A minibinder against a DUF1643 domain-containing protein

A tyrosine on a strand of the target, a DUF1643 domain-containing protein, marks a site that combines charged strand and loop residues with the partly hydrophobic face of a helix. The binder is a helical protein of 63 residues. All structures and binding effects described here are computed, not measured experimentally.

Target sequence: MMKSSPLQPSKPKVCKPTFETIQRVSDWSACGRRRYRLGRFWTSGPIACVIGLNPSVANAHTDDPTNRRLISLLGDLGFGGYWLVNLIAESTPYPDQLGRRSRRLSMVNRQVIEQAIDESDQTILAWGAGGIRCDFRFRLVRSIHEPQCFGCTKAGEPKHPLYLPKHSTLHGFPGYSHQDDDKISARVCRRDS

Starting binder sequence: VKDLSNEDDLELGWIDYLSEARKSGREQLTAKQFKKLAREYRRRNPEMSDAEVYEAFMAFLMQ

Co-folded model of the target and the binder:
Amino acid sequence: MMKSSPLQPSKPKVCKPTFETIQRVSDWSACGRRRYRLGRFWTSGPIACVIGLNPSVANAHTDDPTNRRLISLLGDLGFGGYWLVNLIAESTPYPDQLGRRSRRLSMVNRQVIEQAIDESDQTILAWGAGGIRCDFRFRLVRSIHEPQCFGCTKAGEPKHPLYLPKHSTLHGFPGYSHQDDDKISARVCRRDS
Amino acid sequence: VKDLSNEDDLELGWIDYLSEARKSGREQLTAKQFKKLAREYRRRNPEMSDAEVYEAFMAFLMQ
Repeated sequence: MMKSSPLQPSKPKVCKPTFETIQRVSDWSACGRRRYRLGRFWTSGPIACVIGLNPSVANAHTDDPTNRRLISLLGDLGFGGYWLVNLIAESTPYPDQLGRRSRRLSMVNRQVIEQAIDESDQTILAWGAGGIRCDFRFRLVRSIHEPQCFGCTKAGEPKHPLYLPKHSTLHGFPGYSHQDDDKISARVCRRDS
Repeated sequence: VKDLSNEDDLELGWIDYLSEARKSGREQLTAKQFKKLAREYRRRNPEMSDAEVYEAFMAFLMQ
């Protein structure tokens, strides 16, 4: 006799990504010096826009450690894929050169970030402590609707994904402290005036 | 106004093209391919204003 119970199992298990099932995209500048965005997609579901600090020099054939971590974390959280964009689009083997040239958000990279946000269901900030090099991040964060993060560093930066615990969850990014905001406001005012 | 001979405008145009091509399932050009086509299109249409040639090129790519 068939049971007519209305009870169903709880939410089905999230589809775990495998290397073979992941669709991979990367968008490079014509000169090859900038990687504007990278995409990883493995199933239908919500898409994240992850904003990191800067691209690694790893090629599109393999996932670097950051992307392997993101695939695992976001897959476990029920996402179907992500776009990875960065505060700094320039790909360089000499990361100490990023600080001075990264103080301004390039017009092209701004549009790349805005388009990736628009094409995604959630925006996740993940640039880590290195974000302090990018003063424009304060203005950028204010322009993002309900930004998320995996947590914050002691200095209040959204954590980079590489060193996160396996079972990390998403939280609303609280924004920057009044002290950090005062520093940026002073710079913006001088620049705007 | 965007101009096919300006490097930043070319990259912005390419980023806009990629966004639309992905939404519609069209072929995706690399930045190099896009710039090559844009330069040829500008060269073939010297009589058009910068805004006219940009709009015409983007429409050509999206059809």

In the binder's first helix, Glu11 and Trp14 meet that tyrosine, target Tyr36, while Leu12 and Ile15 lie against the target helix. The binder's second helix rests on the loop holding target Ser29 and Ala30. Each variant carries binder substitutions and is compared with the reference, the best design so far, initially the starting sequence.

The first variant combines E11Q, L12F, K23F and K32R, and computed binding goes down. In the reference, binder Glu11 forms a salt bridge with target Arg34, and binder Leu12 fits against target Met107, Val108 and Gln111. Losing the charge or enlarging the leucine could hurt, but the variant has no reliable bound model to show which.

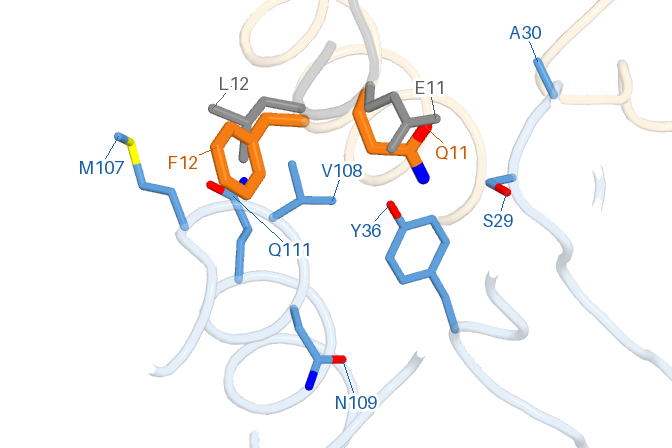
E11Q and L12F near target Tyr36, Met107 and Val108, with old side chains gray, new ones orange and target residues blue. Only one of the repeated predictions is pictured each time, with dashes for its possible hydrogen bonds; the text counts only contacts that most of the models share.

With K23R alone, predicted affinity is lower. Binder Lys23, in the first helix, has no lasting contact with the target, and the arginine variant cannot be placed confidently, so the contacts offer no explanation.

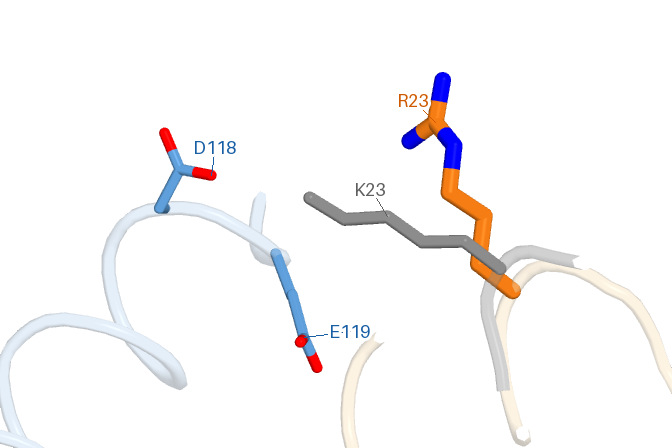
K23R with target Asp118 and Glu119.

L12K, L18F, K23F and K32R together make the modelled interaction weaker. The first puts a charge where leucine meets target Met107 and Val108, and the second adds bulk against target Asp27. Either might fit poorly, though the pose is uncertain and neither is tested alone.

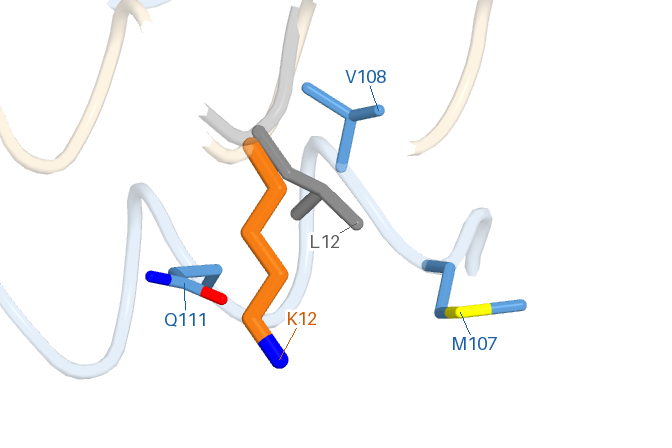
L12K beside target Met107, Val108 and Gln111.

The modelled interface deteriorates with E11D, R22K, K23I and K32F. Both starting salt bridges are involved, binder Glu11 to target Arg34 and binder Arg22 to target Asp27, as is the contact of binder Lys32 with target Ala30. The bridging charges are kept but their reach changes; without a dependable pose, the cause stays open.

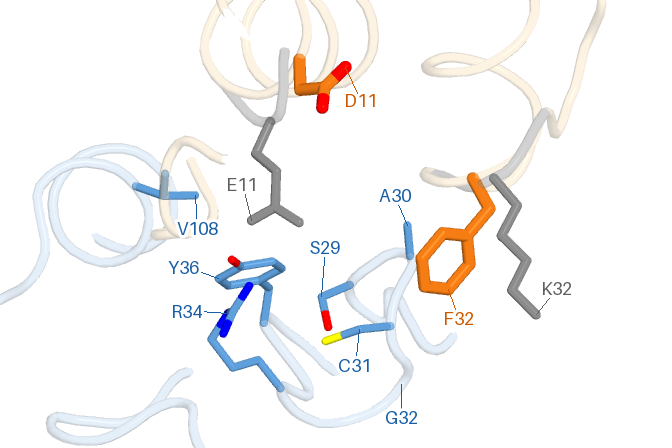
E11D and K32F near target Ala30, Arg34 and Tyr36.

S19K on its own lowers predicted affinity. Binder Ser19 hydrogen-bonds to target Glu119 in the reference. Lysine might seem a natural partner for that acid, yet no convincing complex emerges, perhaps because the long side chain fits badly here.

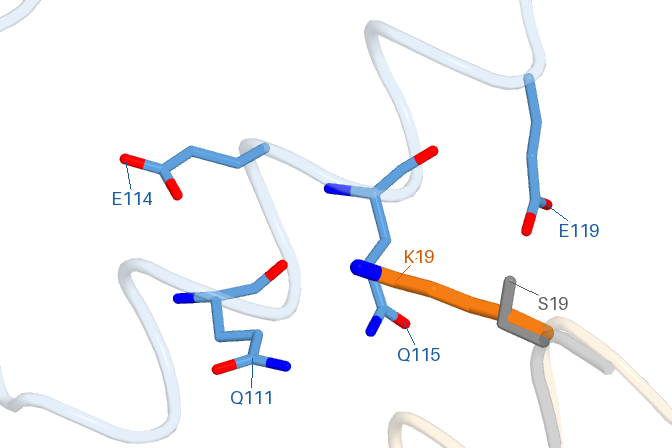
S19K beside target Gln115 and Glu119.

With E11D, D16Y, K23R and K35R, computed binding goes up sharply. Binder Asp11 keeps the salt bridge to target Arg34, the hydrogen bond to Tyr36 and the packing against Tyr36 and Val108. Binder Tyr16 only grazes target Gln115, whereas the aspartate it replaces hydrogen-bonds to Gln111 and Gln115. Binder Arg23 makes no steady contact, and binder Arg35 rests on target Ala30 as lysine does.

A shorter acid may hold the same partners with less flexibility, and tyrosine may be easier than aspartate to shield from water. No single substitution can take the credit, however, and E11D and K23R also occur in losing variants. All four are carried into the new reference.

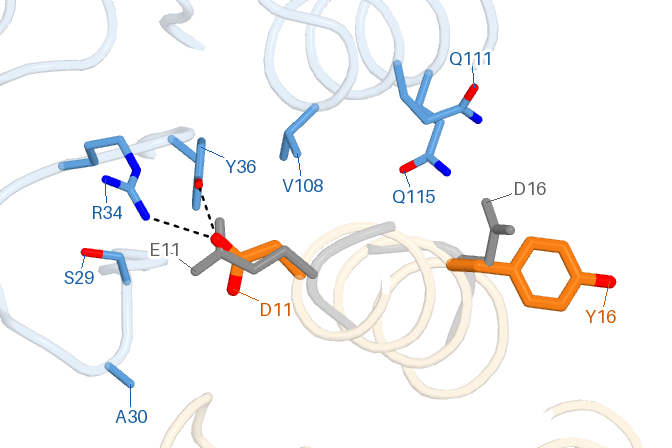
E11D and D16Y with target Arg34, Tyr36, Gln111 and Gln115.

S19D makes the modelled interaction much weaker. In place of serine's hydrogen bond to target Glu119, the aspartate gains a salt bridge to target Arg37 and a hydrogen bond to Gln115, but sits near the target acids Asp27 and Glu119. The binder shifts, and its Trp14 loses its packing against target Asp27, Trp28 and Tyr36 while gaining a hydrogen bond to the Trp28 backbone. Repulsion and lost packing probably outweigh the new polar contacts.

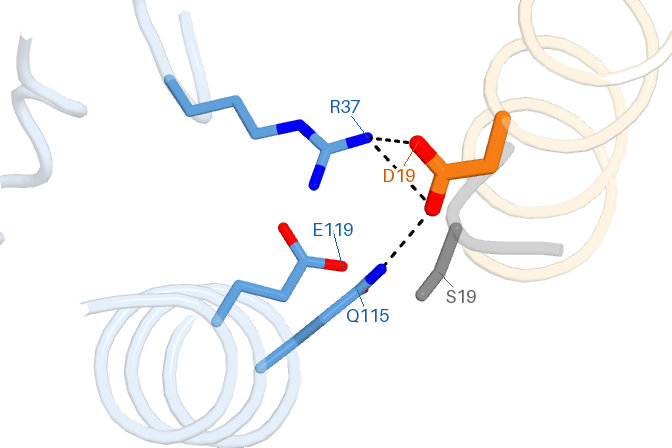
S19D among target Arg37, Gln115 and Glu119.

For I15F, S19K, A31M and R35F, predicted affinity is far lower. In the reference, binder Ile15 sits against target Tyr36 and Val112, and binder Ala31 and Arg35 meet the target loop. Larger residues at 15 and 31 may crowd these surfaces, and S19K is already unfavorable in the starting design, but no trustworthy pose separates the effects.

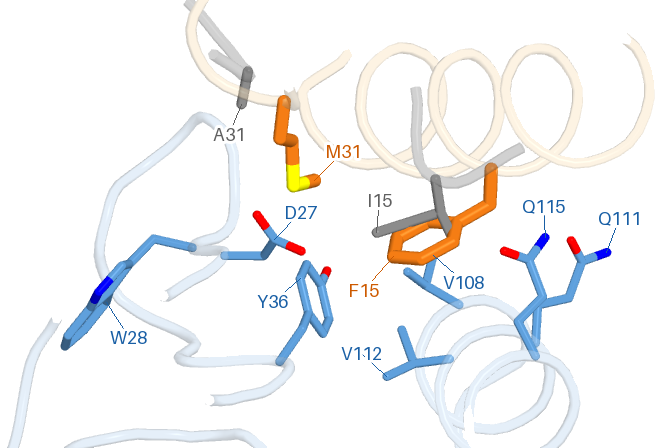
I15F and A31M with target Trp28, Tyr36 and Val112.

A31P sends computed binding steeply down. Binder Ala31 nestles against target Ser29 and Ala30, while the proline variant finds no well-defined placement. Proline restricts the backbone and adds a ring, either of which could disturb how the second helix meets the loop.

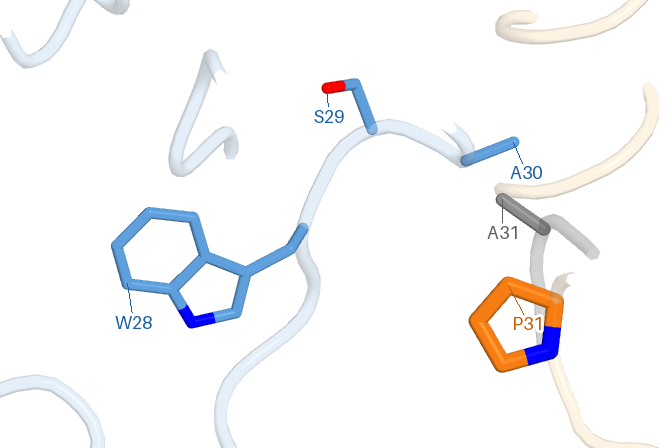
A31P beside target Trp28, Ser29 and Ala30.

With R35H, the modelled interface improves. Histidine lies against target Ala30 just as arginine does, and the contact changes appear elsewhere. Binder Asp11 gains packing with target Ser29 and a hydrogen bond to the Ala30 backbone. Meanwhile, binder Asp8 and Ile15 lose touch with target Val108 and Tyr36 respectively, and binder Ser19 loses its hydrogen bond to target Glu119. The shorter, mostly neutral histidine may let the binder settle closer to the loop. This variant becomes the reference.

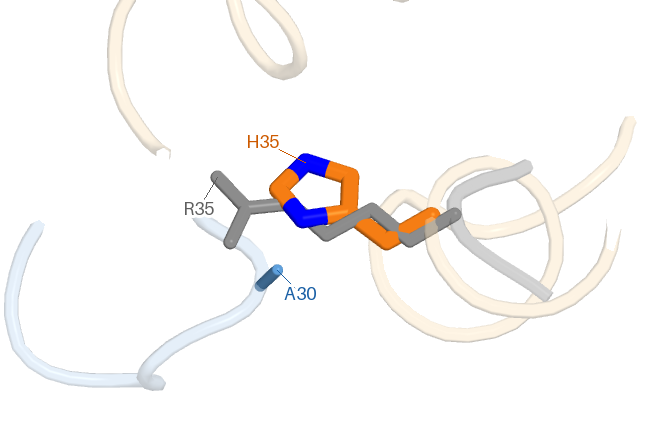
R35H next to target Ala30.

F57L, in the third helix, gives much lower predicted affinity. Neither side chain holds a contact with the target, yet binder Trp14 stops packing against target Asp27 and Trp28, and binder Leu12 leaves target Met107. Gains, including a hydrogen bond from binder Trp14 to the target Trp28 backbone, apparently do not compensate. The phenylalanine may support the fold that presents the first helix.

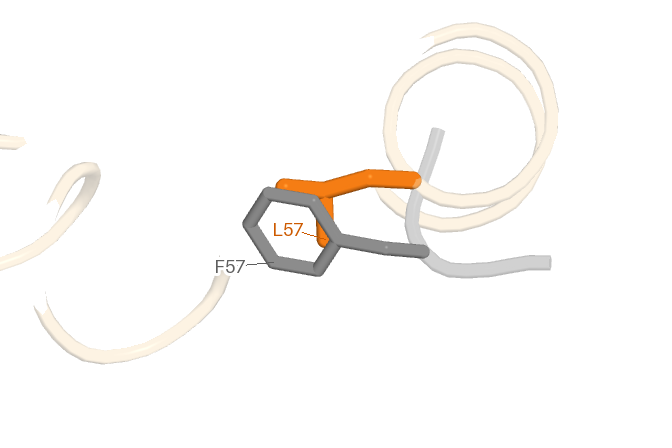
F57L in the binder, with no target residue close enough to draw.

Under D50N, also in the third helix, the modelled interaction gets far weaker. This position stays off the interface with either residue, but binder Asp11 loses its contacts with target Ser29 and the Ala30 backbone. Removing the charge may act indirectly; the contacts alone hardly explain so large an effect.

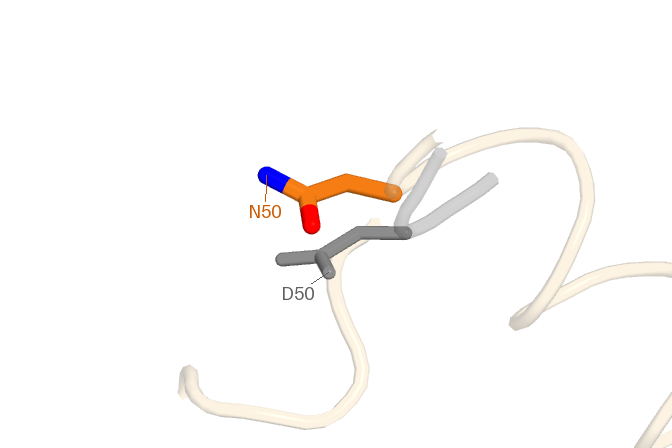
D50N in the binder, with no target residue in drawing range.

E7Q, I15E, K32I and H35Y come next, and the modelled interface deteriorates severely. Binder Ile15 now packs against target Gln111 and Val112, so glutamate would bring a charge onto a partly hydrophobic patch. That is a plausible cause, but the other three positions all border target Ala30, and the variant's placement is unresolved.

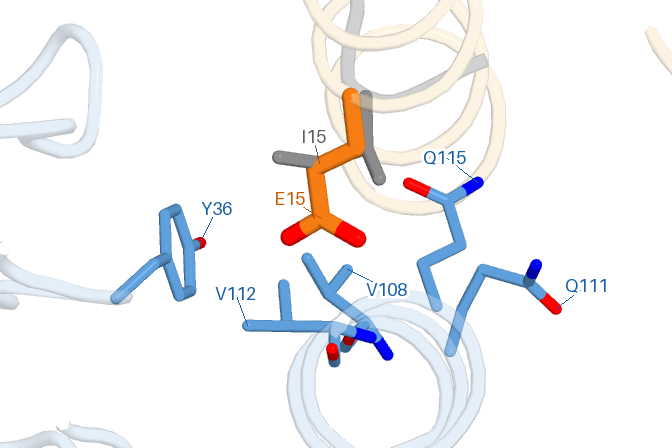
I15E near target Tyr36, Gln111 and Val112.

Combining D8Q, Y16A, S19T and R23I takes computed binding a long way down. In the current reference, binder Asp8 forms a salt bridge with target Arg34, and binder Tyr16 both packs against and hydrogen-bonds to target Gln111. Glutamine lacks the charge and alanine lacks the ring and hydroxyl, which may account for the loss, although no reliable complex confirms it.

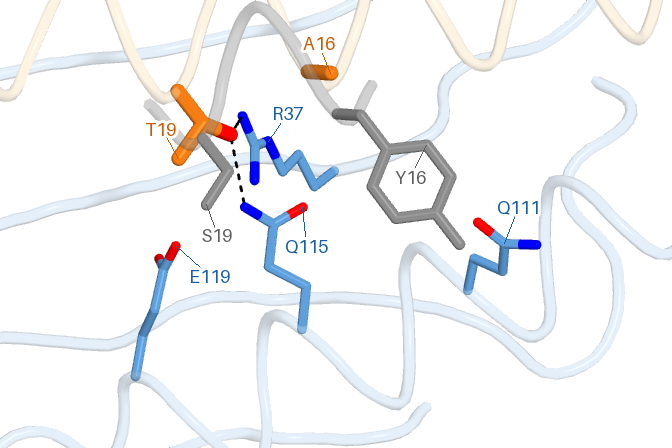
S19T and Y16A with target Arg37, Gln111, Gln115 and Glu119.

Predicted affinity is much lower with E7R, D11S, R22L and K32Q. Serine cannot reproduce the salt bridge from binder Asp11 to target Arg34, nor leucine the one from binder Arg22 to target Asp27. Removing both pairs is a likely explanation, though the bound arrangement is uncertain and the other substitutions may contribute.

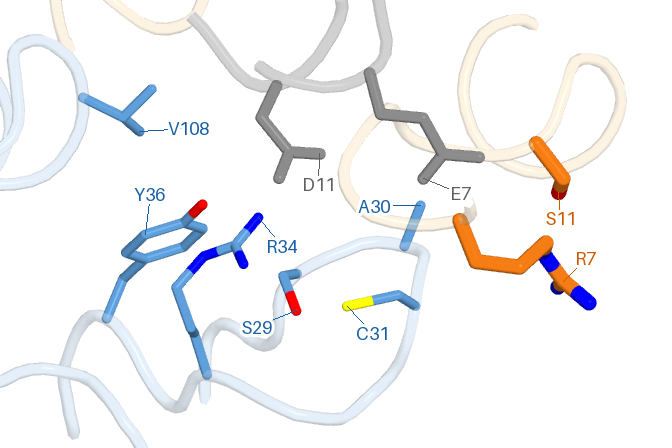
D11S and E7R near target Ser29, Ala30, Arg34 and Tyr36.

The best design overall carries E11D, D16Y, K23R and K35H, the last reached by way of arginine. Its predicted affinity is far higher than that of the starting binder, and its interface is modelled with confidence.

Final binder sequence: VKDLSNEDDLDLGWIYYLSEARRSGREQLTAKQFHKLAREYRRRNPEMSDAEVYEAFMAFLMQ

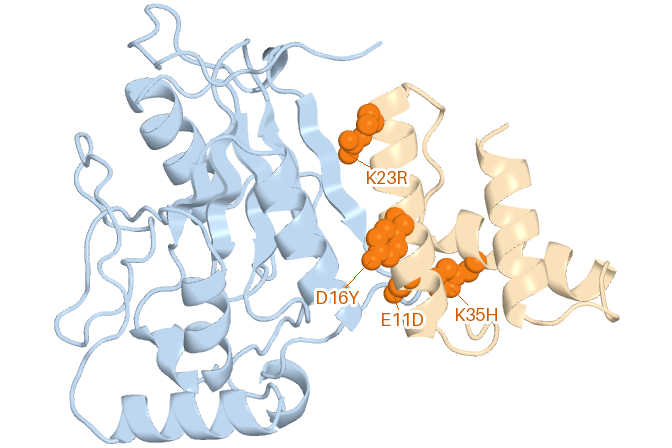
The final complex, with the target pale blue, the binder pale orange and side chains that differ from the start as orange spheres.

The predictions favor a first helix with charged anchors flanking a hydrophobic middle. Binder Asp8 and Asp11 pair with target Arg34, and Asp11 also hydrogen-bonds to target Tyr36 and the Ala30 backbone. At the other end, binder Arg22 pairs with target Asp27 and leans on Trp83. Between them, binder Trp14 covers target Asp27, Trp28 and Tyr36, with binder Leu18 alongside, while the binder's aliphatic Leu12 and Ile15 and aromatic Tyr16 meet the target helix. Against the target loop, the models favor a small alanine at binder position 31 and histidine over arginine at 35.

The predictions argue against lysine or aspartate in place of binder Ser19, and against proline at 31. Less directly, since the evidence comes from combined substitutions, they discourage charged or aromatic residues at 12 and 15 and removal of the salt bridges. They also favor keeping binder Asp50 and Phe57, even though both lie away from the target.